Side-chain changes in a nanobody against a bacterial ParB/Srx family protein

The target was a bacterial ParB/Srx family N-terminal domain-containing protein, possibly a single domain of it: KTFMILPWAGCSLNPKDIHFMQSSIKNQTGAHTVLDNAKALSNGSLKPSDLPAIKVWKDPSGKIWTLDHRRLAAFKIAGLNEVPVQWATPKEIAGQMWKMTTKTNGESIILKLGDGIKQIIGG

The starting binder was a 115-residue nanobody: QVQLVESGGGLVQAGGSLRLSCAASGFTIGDYDTAWYRQAPGKEREWVAAILSSDGTTKYADSVKGRFTISRDNAKNTVYLQMNSLKPEDTAVYYCYVIGDNKYWGQGTQVTVSA

Co-folded model of the target and the binder:
């Protein structure tokens, strides 16, 4: 075990190539929203490197999925072409496969804004 | 603030039943996918059951299918795990897990099933 070996610096992907496992997410939890983070990412006041890398995994067909839907949604809204990623371990994938609820083959996710209001991200 | 409080664990004989509760405060649990995980001594934490926010679909690990039922009561902001036909192999600490940008775990509730 080497404390100083980082999950490969410069490991990044285009958000267009990453798919949502889940069908929906909530915009606000606590003090933060997906939409506010997306705006900050768009105008440069927040950098992707300021956020924890999203965990991703590749299925047998080569399709790339994320475990971290809120951040991917923000990245896609912001129109970013490159974001830091971290590859999930087999154990992480197996323990979270129940998240596979997409009805769009991972192309989109419903962002719940509250009071019945929804926004479709991706597509 | 955001809290998850698990309850309902205890000691029970094989064949018995327990109902676990995961009560949420500070957020609406029905807007999130919620899952139960368990960890037996010396073993890795494993997924048990989940209930999906989008349509209420329930999912179960093969080892508990037919014996455990996950449900949600939105009025009480609580997710339940009804555990029937308990086996000694079900002995574990059970954790509630709510999926959002923040990942919330409860502190766990002990279930012990005696032979």
């Amino acid at each position: 075990k080497t404390f100083m070996i980082l999950p490969w610096a410069g490991c990044s992907l285009n958000p267009k190539d990453i798919h949502f496992m889940q069908s929906s997410i909530k915009n606000q939890t606590g003090a933060h929203t997906v939409l506010d983070n997306a705006k900050a990412l768009s105008n440069g006041s927040l950098k992707p490197s300021d956020l924890p890398a999203i965990k991703v995994w590749k299925d047998p067909s080569g399709k790339i999925w994320t475990l971290d839907h809120r951040r991917l949604a923000a990245f896609k809204i912001a129109g970013l072409n490159e974001v830091p990623v971290q590859w999930a371990t087999p154990k992480e994938i197996a323990g979270q496969m129940w998240k596979m609820t997409t009805k769009t083959n991972g192309e989109s996710i419903i962002l719940k804004l509250g009071d019945g209001i929804k926004q479709i991200i991706g597509g | 603030q955001v809290q998850l409080v698990e309850s309902g664990g205890g000691l029970v004989q094989a064949g018995g039943s327990l109902r676990l509760s995961c009560a949420a405060s500070g957020f609406t649990i029905g807007d999130y996918d919620t899952a139960w995980y368990r960890q037996a001594p010396g073993k890795e934490r494993e997924w048990v059951a989940a209930i999906l926010s989008s349509d209420g679909t329930t999912k179960y690990a093969d080892s508990v299918k037919g014996r455990f039922t996950i449900s949600r009561d939105n009025a009480k902001n609580t997710v339940y795990l009804q555990m029937n036909s308990l086996k000694p192999e079900d002995t574990a600490v059970y954790y509630c897990y709510v999926i959002g940008d923040n990942k919330y775990w409860g502190q766990g509730t002990q279930v012990t099933v005696s032979a």

The site centered on the target's helical Trp98, surrounded in the starting model by nanobody Asp33, Ala35, Tyr37, Trp47, Ala50, Leu52 and Ile99. Nearby, the CDR1 loop reached target Lys26 and Thr29. Residues are numbered sequentially along each chain, not by an antibody scheme. All structures and binding changes described here were predicted by computation, and none was measured. Each step was made on the best design so far, the current lead, and compared with it.

The first step was Tyr32His in CDR1, where the tyrosine rested against target Thr29. Following this substitution, the nanobody was predicted to bind more tightly, and the variant became the current lead. The histidine only grazed target Gly30 and Arg70. A smaller polar ring may have suited this spot, but such light contacts did not explain the gain.

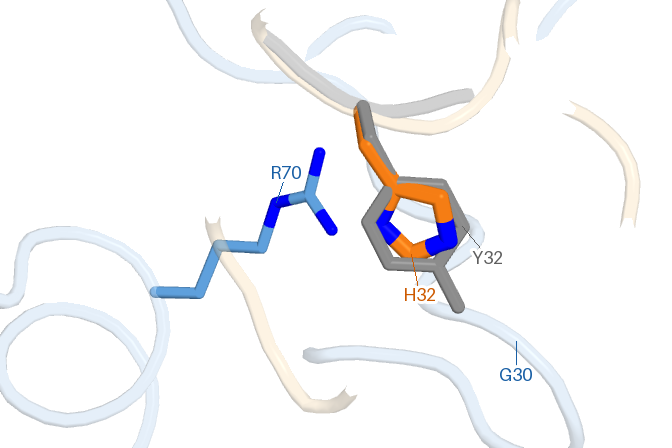
Tyr32His near target Gly30 and Arg70, with the old binder laid onto the new pose, the old side chain gray, the new one orange and target residues blue. Here and below, any dashes link polar atoms that lie close in one sampled model; the text goes by what most predictions agree on, which may be fewer bonds.

Ser53Asp replaced a CDR2 serine that hydrogen-bonded to target Arg70. In terms of predicted binding, this was a large step backward, and the serine stayed. The variant could not be placed reliably on the target. Aspartate often pairs well with arginine, but here its added size and charge may have been hard to accommodate.

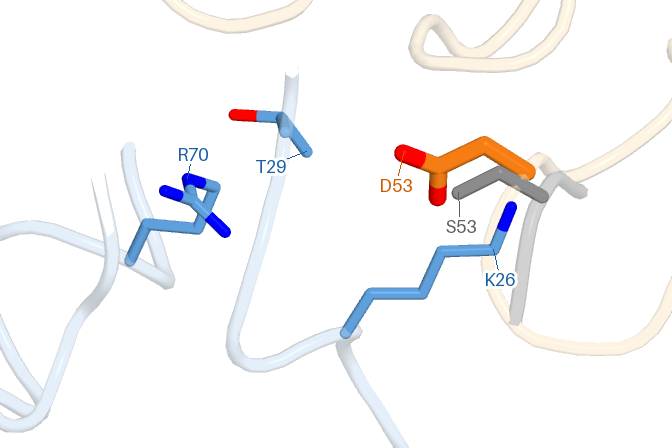
Ser53Asp with target Lys26, Thr29 and Arg70.

Ile99Val shortened a CDR3 side chain that lay against target Trp98. With this change, binding would probably be improved, according to the model, so it was carried forward. Valine kept the contact with Trp98. Being branched and nonpolar like isoleucine but one carbon smaller, it perhaps fitted more easily beside the ring.

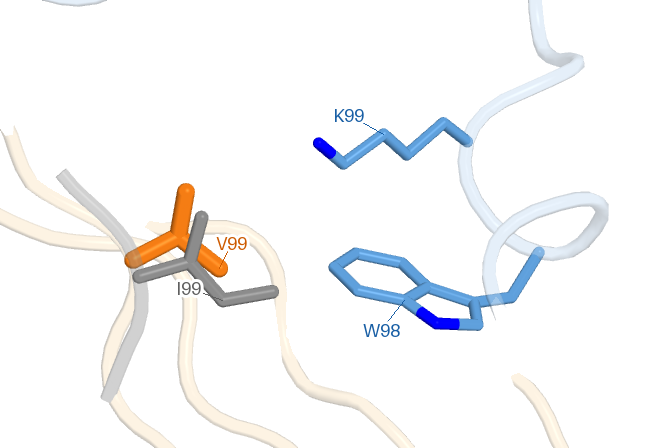
Ile99Val with target Trp98 and Lys99.

Ala50Phe changed another neighbor of target Trp98, this time in CDR2. The resulting nanobody was predicted to bind far less tightly and was dropped. No dependable complex emerged. Alanine's methyl group already reached the tryptophan, so a phenyl ring probably competed for the space that Trp98 needed.

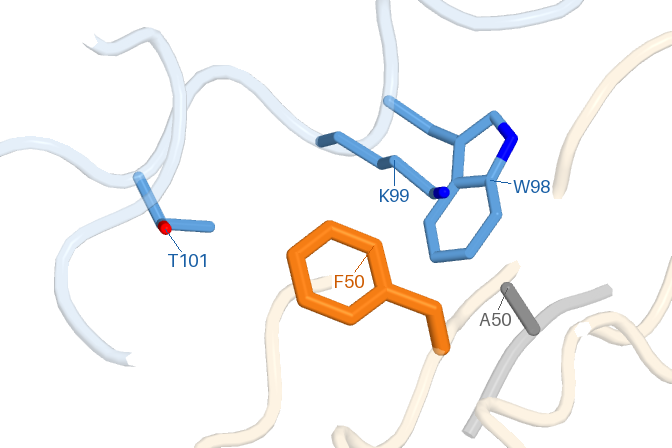
Ala50Phe with target Trp98, Lys99 and Thr101.

Next came Ser54Thr in CDR2. The serine hydrogen-bonded to the side chain and backbone of target Ser24, packed against Ser24 and Ile25, and bonded through its own backbone to target Lys112. For computed binding, the substitution was a major setback and was not kept. Threonine merely leaned on Lys112, and a hydrogen bond that binder His32 made to target Arg70 in the lead disappeared. The extra methyl group probably kept the loop from lying close to the target strand.

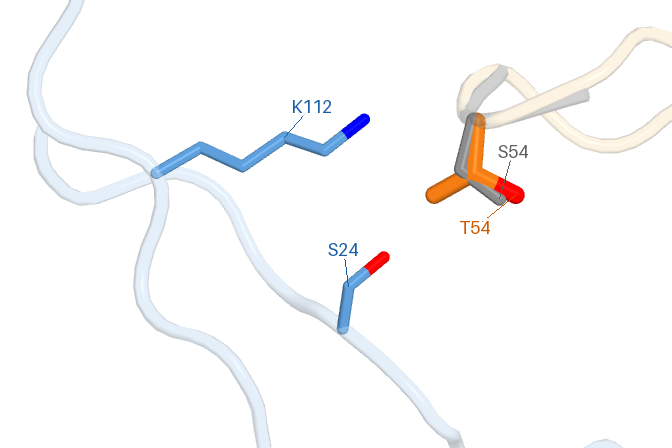
Ser54Thr near target Ser24 and Lys112, with the old binder laid onto the new pose.

Lys59Phe replaced a CDR2 lysine that brushed target Trp98, Met100 and Thr101. Binding would probably be severely compromised by this change, the prediction indicated, and the lysine remained. The variant had no trustworthy pose. A rigid ring may have been a poor substitute for a flexible, charged chain at the edge of the site.

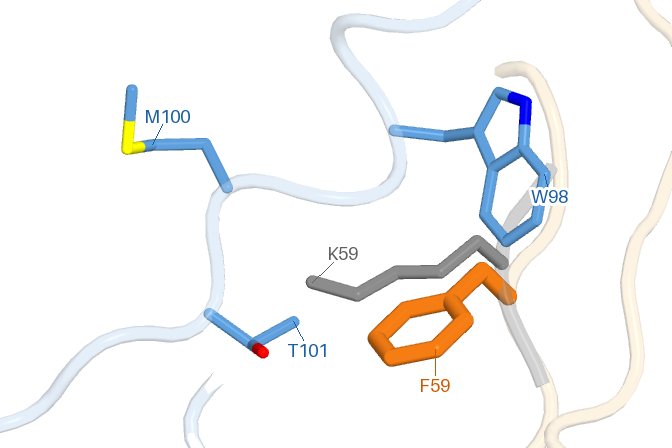
Lys59Phe with target Trp98, Met100 and Thr101.

Ser54Ala/Asp55Glu altered adjacent CDR2 residues: the serine that bonded to target Ser24, and an aspartate in slight contact with target Ser24 and Lys112. Following these substitutions, the nanobody was predicted to bind more tightly, and both entered the current lead. Ala54 gave up the bonds to Ser24 but kept the packing on Ser24 and Ile25 and the backbone bond to Lys112. Glu55 hydrogen-bonded to target Ser23 and Thr101. Elsewhere, binder Ser53 settled against target Lys26, binder Asp31 lost its salt bridge to that lysine, and binder Asp101 gained a backbone bond with target Thr29. Small size at position 54 and longer reach at 55 offered a plausible explanation, though neither substitution could be credited alone.

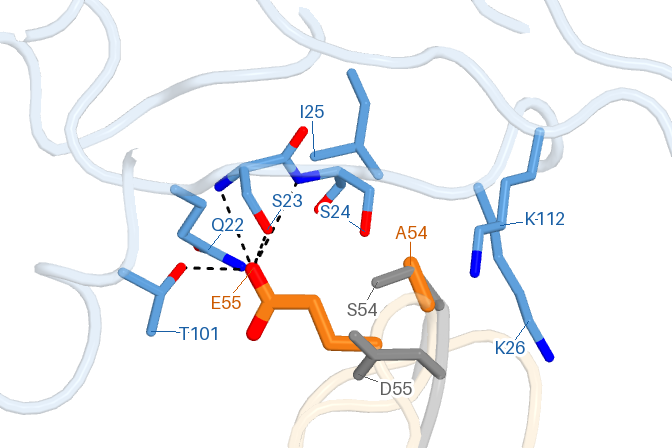
Ser54Ala/Asp55Glu with target Gln22, Ser23, Ser24, Ile25, Lys26, Thr101 and Lys112.

Asp101Gly removed a CDR3 side chain. The aspartate packed against target Thr29 and Gly30 and hydrogen-bonded to Thr29 and the backbone of target Ala31. In terms of modelled binding, this was a large loss, and the lead was unchanged. Glycine retained only a backbone bond to Thr29, while binder Asp31 and Ser53 lost their packing on target Gln28 and Lys26, respectively. The aspartate seemed to anchor this target loop and help seat neighboring contacts.

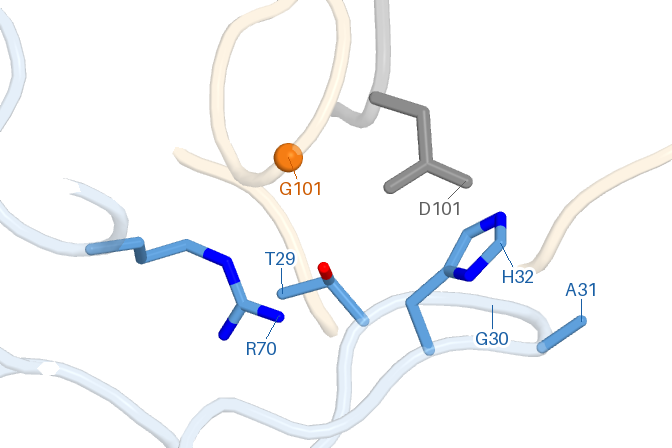
Asp101Gly with target Thr29, Gly30, Ala31, His32 and Arg70.

Asp31Leu changed a CDR1 residue that packed on target Gln28 and bonded through its backbone to target Arg70. Predicted binding was essentially untouched, so the aspartate stayed. Leucine preserved those contacts and added packing on target Thr29, but binder Asp101 lost its hydrogen bonds to Thr29 and binder Ser53 left target Lys26. The gains and losses may have canceled.

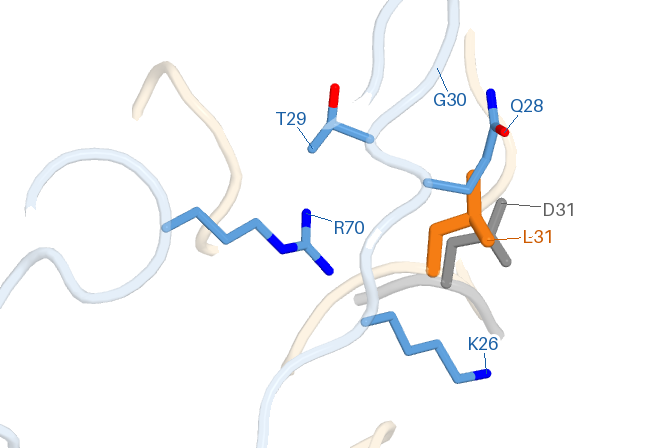
Asp31Leu with target Lys26, Gln28, Thr29, Gly30 and Arg70.

Gly100Ala added a methyl group in CDR3, where the glycine skimmed target Thr29 and Arg70. The variant was expected to bind about as tightly as the current lead and did not replace it. Alanine made the same faint contacts, suggesting room for a methyl group but little for it to grip.

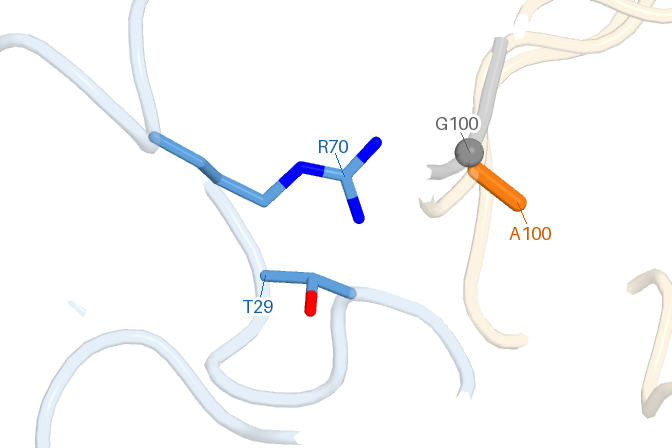
Gly100Ala with target Thr29 and Arg70.

Ala50Ile returned to the alanine lying against target Trp98. For predicted binding, it was a large step backward and was discarded. No convincing pose was found. Since an aromatic ring and a branched aliphatic chain had both fared badly here, size was the likely obstacle.

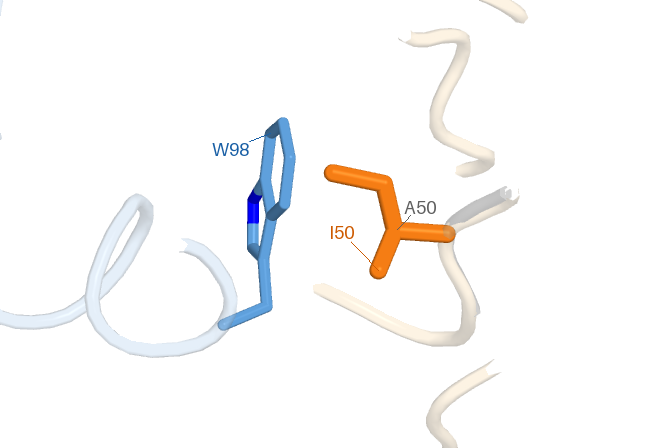
Ala50Ile near target Trp98, with the variant laid onto the earlier design's pose.

Asp31Ser/Asp33Glu combined two CDR1 substitutions. Asp31 contacted target Gln28 and Arg70, while Asp33 hydrogen-bonded to target Gln22 and packed on Trp98. With both made, modelled binding would probably be badly compromised, and neither was kept. The complex could not be modelled with confidence. A longer side chain at position 33 might have crowded Trp98, but the two effects were not separated.

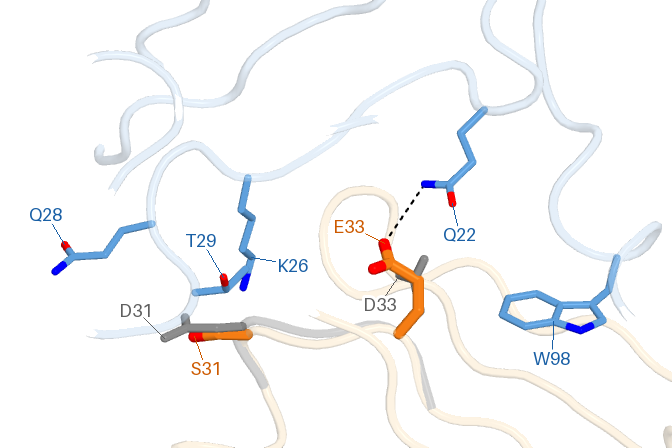
Asp31Ser/Asp33Glu with target Gln22, Lys26, Gln28, Thr29 and Trp98.

Asp101Ile put a nonpolar side chain in place of the aspartate that gripped target Thr29, Gly30 and Ala31. Following this substitution, the nanobody was predicted to bind much less tightly, and the lead stood. Its placement on the target became uncertain. Isoleucine, like glycine, has no side-chain hydrogen-bond acceptor, which suggested that this loop needed a polar partner.

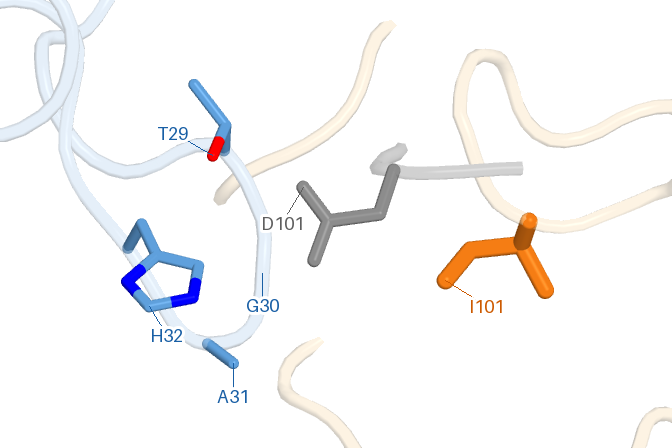
Asp101Ile near target Thr29, Gly30, Ala31 and His32, with the variant laid onto the earlier design's pose.

Lys59Leu/Gly100Leu changed two lightly engaged residues, the lysine near target Trp98 and Thr101 and the glycine near target Thr29 and Arg70. In terms of computed binding, the pair was far worse than the current lead and was set aside. No reliable pose resulted. Lost charge at position 59 or added bulk at 100 could have been responsible.

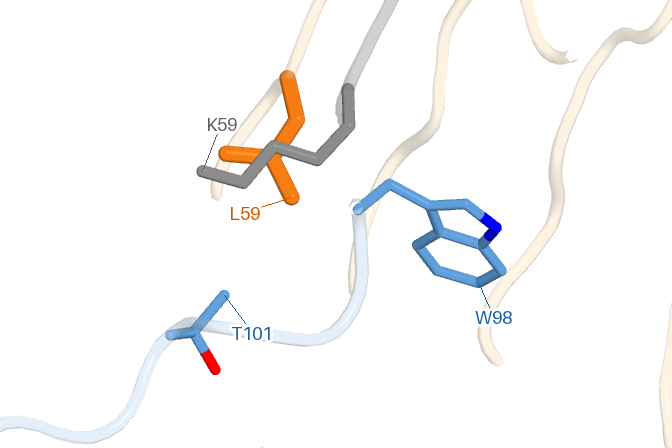
Lys59Leu with target Trp98 and Thr101.

Leu52Met/Gly100Ser changed that same glycine along with a CDR2 leucine that packed on target Gln22 and Trp98. Binding would probably be unaffected, by the prediction, and the pair was not adopted. Methionine extended the packing to target Lys99 and Thr101, serine grazed target Thr29 and Gly30, and binder Trp47 met target Gly95. Binder Glu55 traded its Ser23 bonds and Thr101 packing on the target for bonds to Gln22 and Ser24. The interface appeared to rearrange without net benefit.

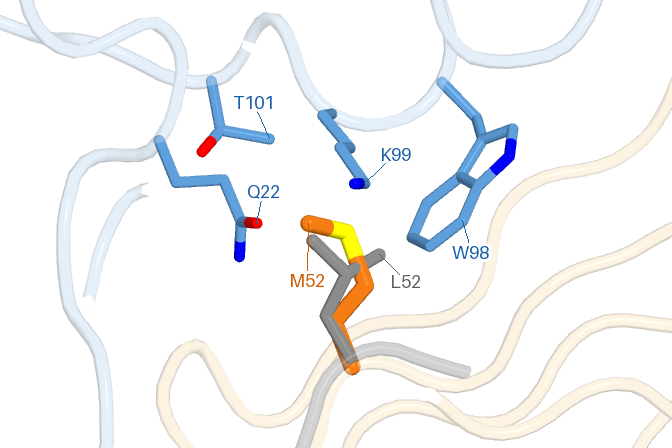
Leu52Met with target Gln22, Trp98, Lys99 and Thr101.

Lys59Leu was then made alone, replacing the lysine at the fringe of target Trp98 and Thr101. This nanobody was predicted to bind far less tightly, so the lysine was retained. Leucine packed against both residues, but binder Glu55 lost its bonds to target Ser23, and binder Asp31 swapped packing on target Gln28 for a salt bridge with Lys26. Together with the phenylalanine result, this suggested that lysine's charged, hydrogen-bonding tip mattered more than extra nonpolar contact.

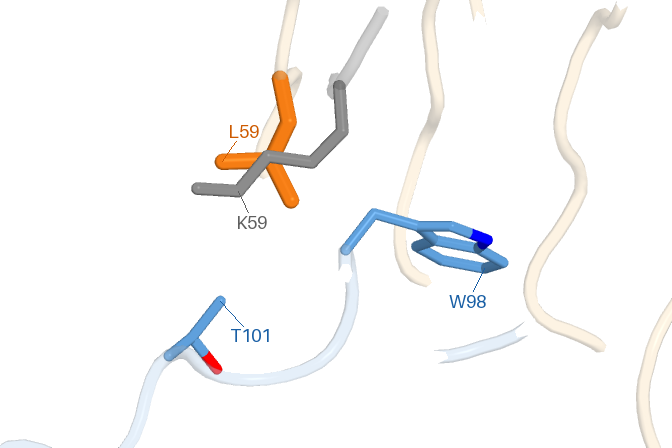
Lys59Leu with target Trp98 and Thr101.

Thr57Ile changed a CDR2 residue with no consistent target contact. In terms of predicted binding, it was an improvement, and the variant became the current lead. Isoleucine only just reached target Thr101. However, binder Lys59 gained a hydrogen bond to the backbone of target Trp98, and binder Glu55 exchanged its Ser23 bonds and Thr101 packing for bonds to target Gln22 and Ser24. The benefit was perhaps indirect, through the positioning of Lys59, since a similar Glu55 shift had earlier come without a gain.

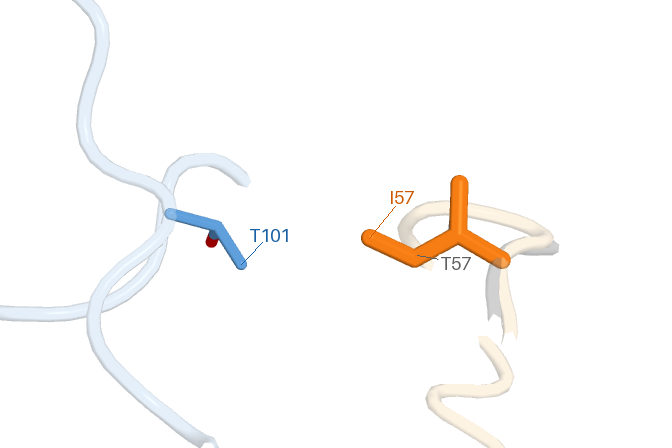
Thr57Ile with target Thr101.

Asp101Gly was made on this new lead, where the aspartate still held target Thr29, Gly30 and Ala31. Predicted binding was again compromised, clearly though less severely than before, and the aspartate stayed. Glycine made only glancing contact with Thr29, binder His32 lost its bond to target Arg70, and binder Ser53 left target Lys26. The repeated loss supported an anchoring role for the aspartate.

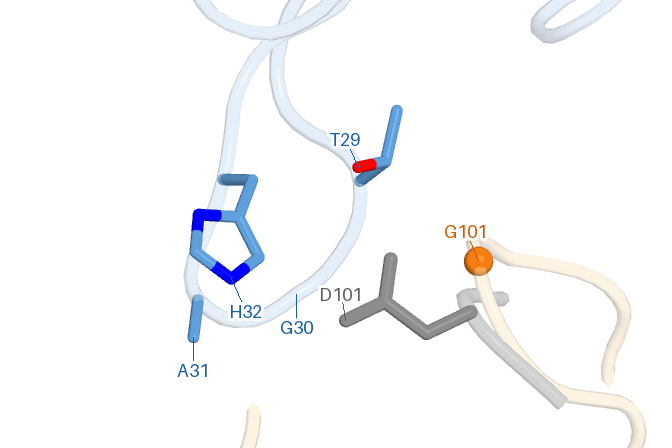
Asp101Gly with target Thr29, Gly30, Ala31 and His32.

The best design overall carried Tyr32His/Ser54Ala/Asp55Glu/Thr57Ile/Ile99Val, had a confidently modelled interface and was predicted to bind far better than the starting nanobody: QVQLVESGGGLVQAGGSLRLSCAASGFTIGDHDTAWYRQAPGKEREWVAAILSAEGITKYADSVKGRFTISRDNAKNTVYLQMNSLKPEDTAVYYCYVVGDNKYWGQGTQVTVSA

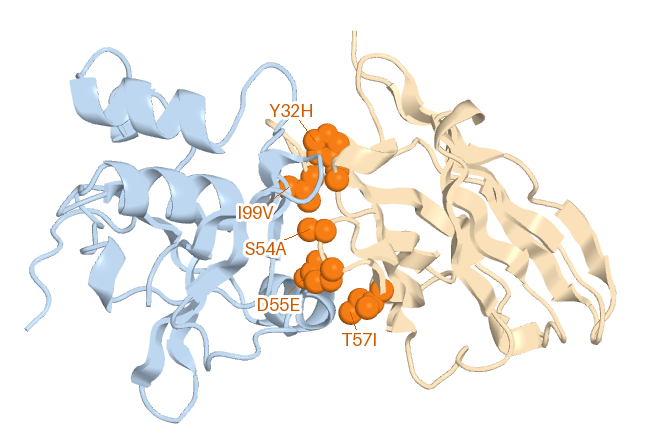
The final complex, with the target pale blue, the binder pale orange and side chains that differ from the start as orange spheres.

For this target, the predictions favored an uncrowded pocket for its Trp98, lined by binder Asp33, Ala35, Tyr37, Trp47, Ala50 and Leu52. Position 50 did best small, and valine was preferred to isoleucine at nearby position 99. Along the target's stretch from Gln22 to Lys26, they favored serine at binder position 53, an unbranched small residue at 54 and, alongside Ala54, glutamate at 55.

Polar side chains were favored around that pocket. In the final model, binder Asp101 held the target's Thr29 loop, His32 bonded to target Arg70, and Lys59, with Ile57 nearby, bonded to the backbone of target Trp98 and Met100. Leucine at binder position 31, alanine at 100 and methionine at 52 paired with serine at 100 were tolerated without predicted gain. The changes to avoid, by these predictions, were bulk at 50, aspartate at 53, threonine at 54, serine at 31 combined with glutamate at 33, nonpolar replacements for Lys59 and loss of the Asp101 carboxylate.